User: The target is a putative transcriptional regulator from Natrialbaceae.

Target sequence: MTATECGCGCDEPEVAYYDPLVDTLGILANKYALETISVIDAHGPMRFATLETHLPDASSSTLSSRLHELVDDGLATRTQYDEIPPRVEYELTERGHELRAALEPILEWSSAQEIPAD

Starting binder: SRREERRAALRAFIIILVRTLRFRRSERGRGDPERIAELKRLLKERGSRVNRLIPESVVEEFVDALIEFLDRLQ

The predicted pose of the binder on its target:
Amino acid sequence: MTATECGCGCDEPEVAYYDPLVDTLGILANKYALETISVIDAHGPMRFATLETHLPDASSSTLSSRLHELVDDGLATRTQYDEIPPRVEYELTERGHELRAALEPILEWSSAQEIPAD
Amino acid sequence: SRREERRAALRAFIIILVRTLRFRRSERGRGDPERIAELKRLLKERGSRVNRLIPESVVEEFVDALIEFLDRLQ
């Protein structure tokens, strides 16, 4: 019984080398995604209100979506503390920090000193 | 503004990168220099209109960093 397992591994597709990066980059292409991961990197563990403060032009529903995407992909964690009212905080995972570091070349370029601050 | 233009260029470039990587599915090997060089060539060709705003050296550094990140995921 324990010696005979269902050999259902044949249903699992072969993973292409780039597939994990494709999934992650798809999330980062969404508006405010790069900004969201950057705010969490700089201010985590943090509450949702902190994100709204740093990205005031984005709707709360958009920011909530960006956070859920990062959490679902394993780039951030959501922790709820038993308090009254409940406190929820977000923080990058180790993988999230590594991704943020990989983004540095393009993020540094996009904020180069020749770009006027708004 | 110039900042908004650069942000738009970043998003457009990431979209092109995603599409390019989808064409490269089922490739064997990891970090093979020939595959990485071909990826860089494809990104340059496909993103010529969009990534002209982004310096080529920045694109190359970013792609290199992403490949290193990908190699660490295993």

Advisor: All structures and binding outcomes here are computed predictions, and none comes from an assay.

User: With the starting binder as the template, what does valine in place of Arg35 do?

Advisor: Arg35, in the binder's second helix, only grazes target Tyr18. The swap brings a large predicted loss. Valine finds no lasting contact, the binder shifts, and packing against target Tyr18, Leu21 and Leu25 is reduced. The arginine may support the binding arrangement indirectly.

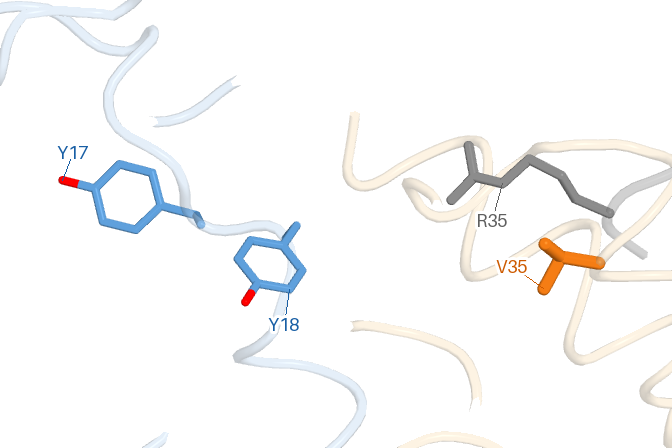
Valine in place of binder Arg35, with the old side chain in gray, the new one in orange, and target Tyr17 and Tyr18 in blue. Throughout, dashed lines are the polar contacts of just the one model drawn; a bond that most other predictions lack is treated as absent in the text.

User: What about tyrosine in place of Arg30, together with leucine in place of Val58?

Advisor: Arg30, in the loop after the binder's first helix, rests on target Tyr17, while Val58, in the third helix, meets target Ile106 and Trp109. The calculation disfavors the pair. The tyrosine lies against target Leu21 and the leucine adds target Pro105, but the binder moves and gives up packing elsewhere. Neither swap can be blamed alone.

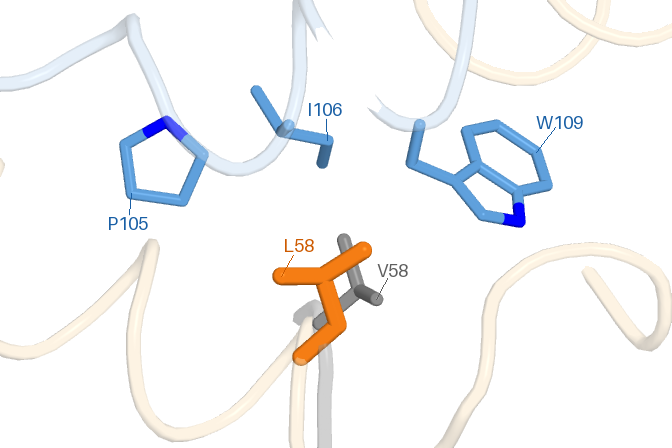
Leucine in place of binder Val58, with target Pro105, Ile106 and Trp109.

User: And threonine in place of Asp71?

Advisor: Asp71, late in the binder's third helix, hydrogen-bonds to target Tyr17. This swap is predicted to impair binding. Threonine makes no stable contact, and binder Leu70 also leaves that tyrosine, suggesting that the aspartate helps secure this end of the helix.

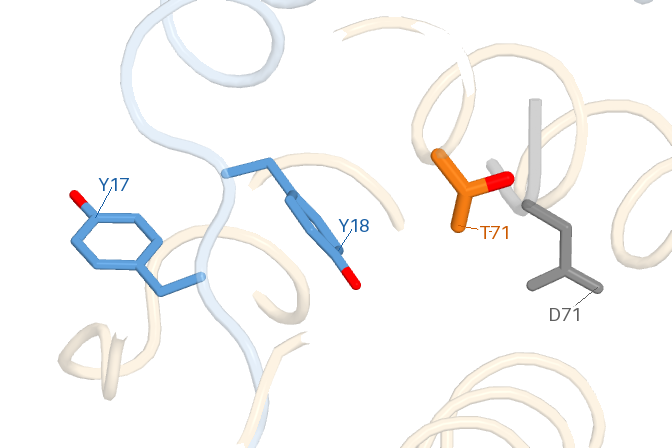
Threonine in place of binder Asp71, with target Tyr17 and Tyr18.

User: How does tyrosine in place of Pro55 fare?

Advisor: Pro55, in the loop before the binder's third helix, sits against target Trp109. The predicted loss is large. The variant cannot be placed reliably on the target, so there are no new contacts to interpret. Proline's compact, rigid ring may shape the loop around the tryptophan.

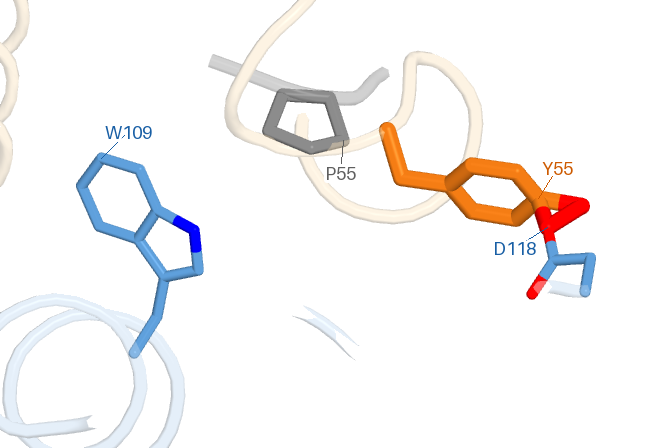
Tyrosine in place of binder Pro55, with target Trp109 and Asp118.

User: What happens with methionine in place of binder Leu21, plus valine in place of Arg35?

Advisor: This first-helix leucine touches target Tyr18, Leu21 and Val22, and the arginine brushes target Tyr18. The combination is strongly disfavored by the calculation. In a shifted complex, methionine meets target Leu25 instead. Since the valine alone already gives a large predicted loss, methionine's own effect is unclear.

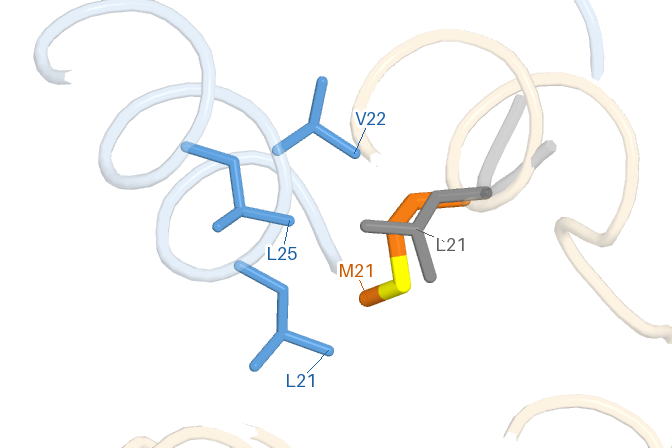
Methionine in place of binder Leu21, with target Leu21, Val22 and Leu25 and the old binder overlaid on the new pose.

User: What does tyrosine in place of Arg25 give?

Advisor: From the binder's first loop, Arg25 forms a salt bridge with target Asp19. The step gives a predicted loss. Tyrosine only skims target Tyr17 and Asp19, and the binder settles differently. A neutral ring probably cannot make up for the missing charge pair.

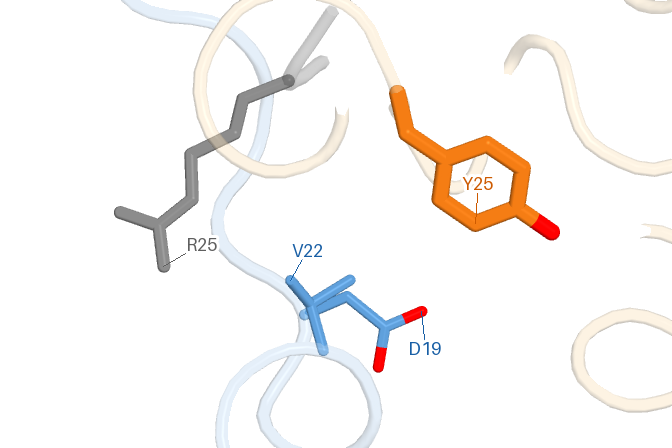
Tyrosine in place of binder Arg25, with target Asp19 and Val22 and the old binder overlaid on the new pose.

User: And leucine in place of Val18?

Advisor: Val18, in the binder's first helix, leans on target Leu25. The swap is predicted to impair binding severely. Leucine reaches target Gly26 and Ala29 as well, but the binder shifts, and its Ile14, Leu53 and Leu70 each lose a contact. The longer side chain may wedge apart closely fitted helices.

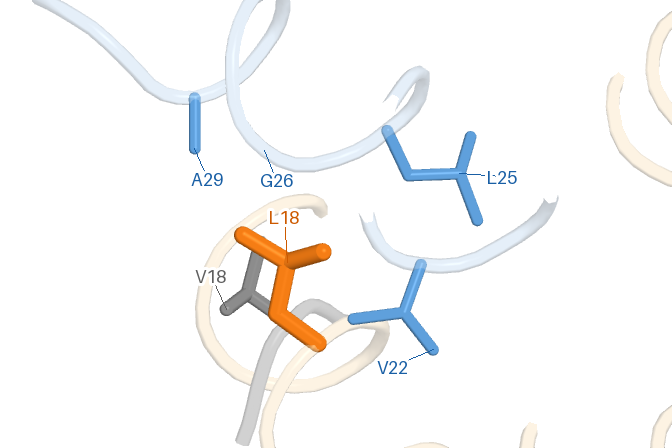
Leucine in place of binder Val18, with target Val22, Leu25, Gly26 and Ala29.

User: How about methionine in place of Arg35?

Advisor: The template is still the starting binder, where Arg35 has only a glancing contact with target Tyr18. A large predicted loss follows. Methionine gains no hold on the target, and binder Leu70 parts from target Tyr17. With both branched and flexible hydrophobic replacements disfavored, arginine's charge or polarity may matter, though the contacts do not explain so large an effect.

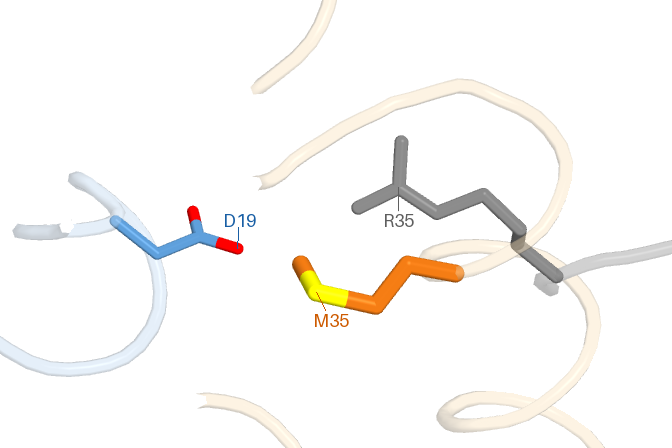
Methionine in place of binder Arg35, with target Asp19 and the old binder overlaid on the new pose.

User: What comes of histidine in place of Leu70?

Advisor: Leu70, in the binder's third helix, lies against target Tyr17, Tyr18 and Pro20. The calculation favors this swap, and the variant becomes the template. Histidine contacts target Tyr17, Tyr18 and Leu21 and hydrogen-bonds to the backbone of that Tyr17. Binder Asp71 and Gln74 also close onto the same tyrosine, and binder Arg3 gains a salt bridge to target Glu114. A ring that can both pack and hydrogen-bond plausibly suits this patch of aromatic side chains and accessible backbone.

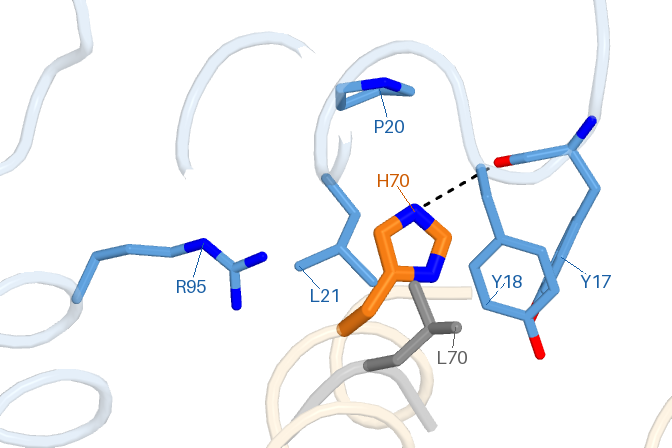
Histidine in place of binder Leu70, with target Tyr17, Tyr18, Pro20 and Leu21.

User: What about serine in place of Glu27, with glutamine in place of Arg30?

Advisor: In the new template, both of these binder loop residues graze target Glu14, and the arginine also brushes target Pro13 and Tyr17. Predicted binding is essentially unchanged, so the template stays. Serine has no lasting partner, while glutamine rests on target Tyr17. The old contacts may be too faint to matter, or the two effects may cancel.

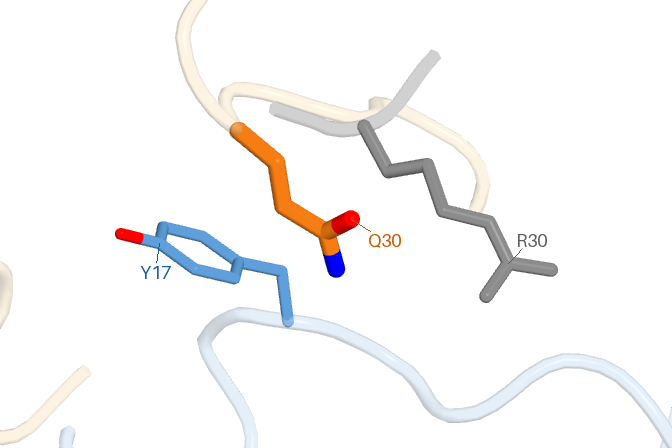
Glutamine in place of binder Arg30, with target Tyr17 and the old binder overlaid on the new pose.

User: And leucine in place of Phe62?

Advisor: Phe62, in the binder's third helix, covers target Ala102, Leu103 and Ile106. The result is a predicted loss. Leucine keeps the latter two but misses the alanine, and binder Leu10 comes off target Trp109. Despite some new contacts elsewhere, the smaller side chain probably underfills this hydrophobic patch.

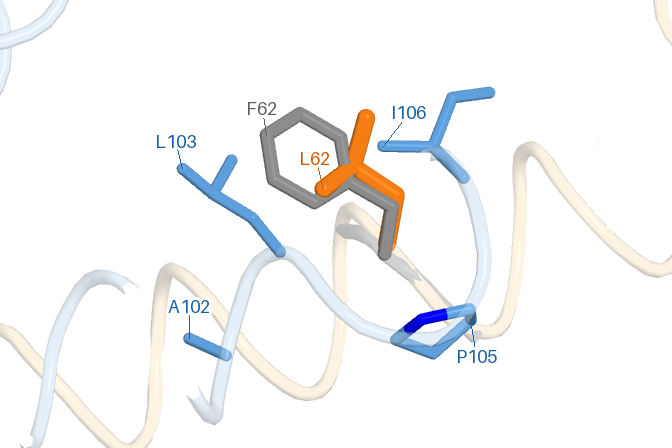
Leucine in place of binder Phe62, with target Ala102, Leu103, Pro105 and Ile106.

User: How does isoleucine in place of Arg25 do?

Advisor: Binder Arg25 still pairs with target Asp19 in this template. The swap is disfavored by the calculation. Isoleucine has no steady contact, and binder Asp71 loses its packing against target Tyr17. Both tyrosine and isoleucine remove the salt bridge, which points to positive charge as the useful feature here.

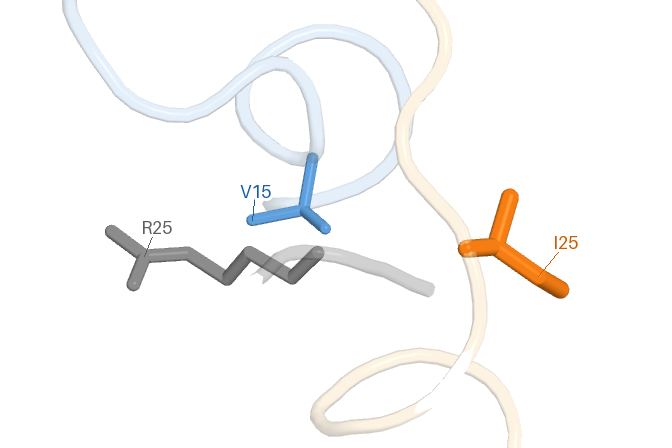
Isoleucine in place of binder Arg25, with target Val15 and the old binder overlaid on the new pose.

User: What happens with methionine in place of Arg7 and tyrosine in place of Phe69?

Advisor: Arg7, in the binder's first helix, makes a salt bridge with target Glu35. Phe69, in its third, touches target Arg95, Glu98 and Leu99, and its backbone hydrogen-bonds to that arginine. Together the swaps yield a predicted gain, and both enter the template. Methionine gives up the salt bridge but lies along target Leu34 and Glu35. Tyrosine keeps the same neighbors without the backbone bond, and binder Arg6 gains a hydrogen bond to the backbone of target Ala112. Added hydrophobic packing may help, as may a more polar ring among charged residues, but this step cannot separate the two.

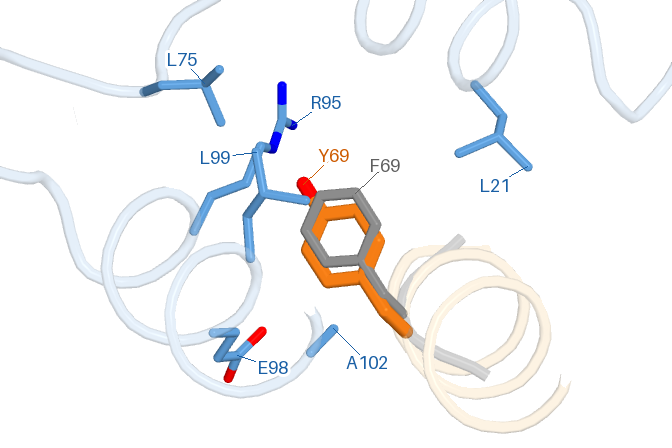
Tyrosine in place of binder Phe69, with target residues including Arg95, Glu98 and Leu99.

User: What does proline in place of Gly31 do?

Advisor: Gly31, in the binder's first loop, has no consistent target contact in the current template. The swap is predicted to improve binding and is carried forward. Proline nestles against target Tyr17 and Tyr18. Nearby, binder Arg25 hydrogen-bonds to the backbone of target Glu14, binder Arg28 touches that glutamate, and binder Glu27 pairs backbone to backbone with target Tyr17. Replacing flexible glycine probably steadies the loop in a shape that fits.

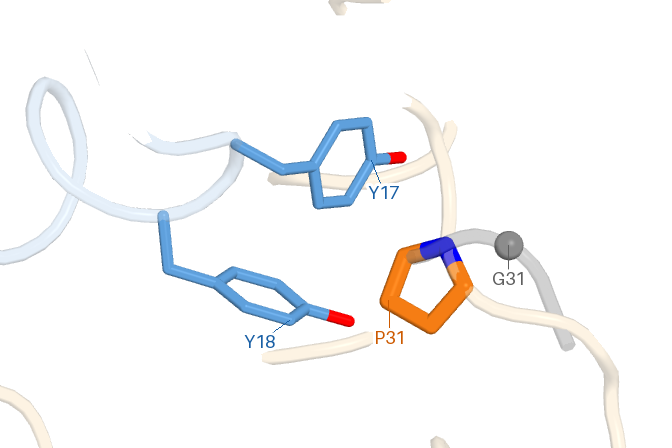
Proline in place of binder Gly31, with target Tyr17 and Tyr18.

User: And proline in place of Leu66?

Advisor: Leu66, midway along the binder's third helix, meets target Leu25. The calculation strongly disfavors the swap. No trustworthy bound arrangement emerges. Proline lacks the amide hydrogen needed within a helix, so it likely distorts this one while also removing a hydrophobic contact.

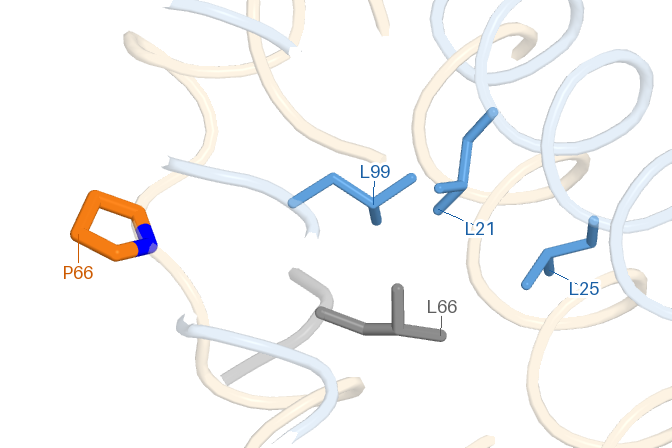
Proline in place of binder Leu66, with target Leu21, Leu25 and Leu99 and the variant overlaid on the earlier design's pose.

User: How about proline in place of Arg2?

Advisor: Arg2, at the start of the binder's first helix, forms a salt bridge with target Glu114. Predicted binding stays about level, and the template keeps its arginine. Proline does not engage the target, so this peripheral salt bridge seems dispensable. Helices also generally tolerate proline in their first turn.

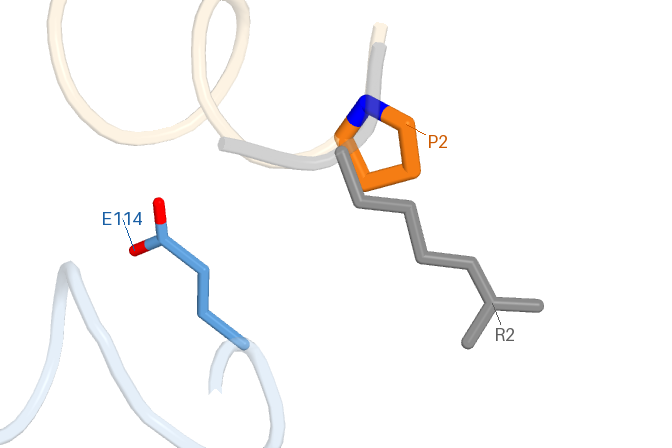
Proline in place of binder Arg2, with target Glu114.

User: Which design comes out best overall?

Advisor: It is the template with methionine in place of Arg7, proline in place of Gly31, tyrosine in place of Phe69 and histidine in place of Leu70. It shows a large predicted gain over the start, with a confidently modelled interface.

Its sequence: SRREERMAALRAFIIILVRTLRFRRSERGRPDPERIAELKRLLKERGSRVNRLIPESVVEEFVDALIEYHDRLQ

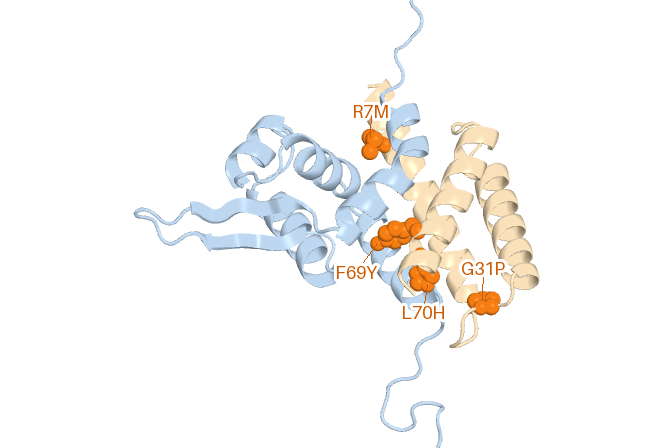
The whole final complex, with the target in pale blue, the binder in pale orange, and side chains that differ from the start as orange spheres.

User: What does this target want from a binder?

Advisor: The predictions favor a closely fitted hydrophobic center. Binder Leu10, Ile14, Val18, Leu21 and Leu66 cover the target surface around Leu25 and Leu34, while binder Pro55, Val58 and Phe62 meet the target helix bearing Ile106 and Trp109. Size appears to matter both ways, with leucine disfavored against the smaller valine at binder position 18 and the larger phenylalanine at 62.

Around target Tyr17, Tyr18 and Asp19, they favor packing combined with polar bonds. On the binder, that means a hydrogen-bonding ring at 70, aspartate at 71, a positive charge at 25 and a rigid proline at 31. Binder Met7 and Tyr69 are favored as a pair.

The calculations argue against proline in the middle of the binder's third helix, a bulky ring at 55, and uncharged replacements for its Arg25. They also disfavor hydrophobic replacements for binder Arg35, even though it hardly reaches the target.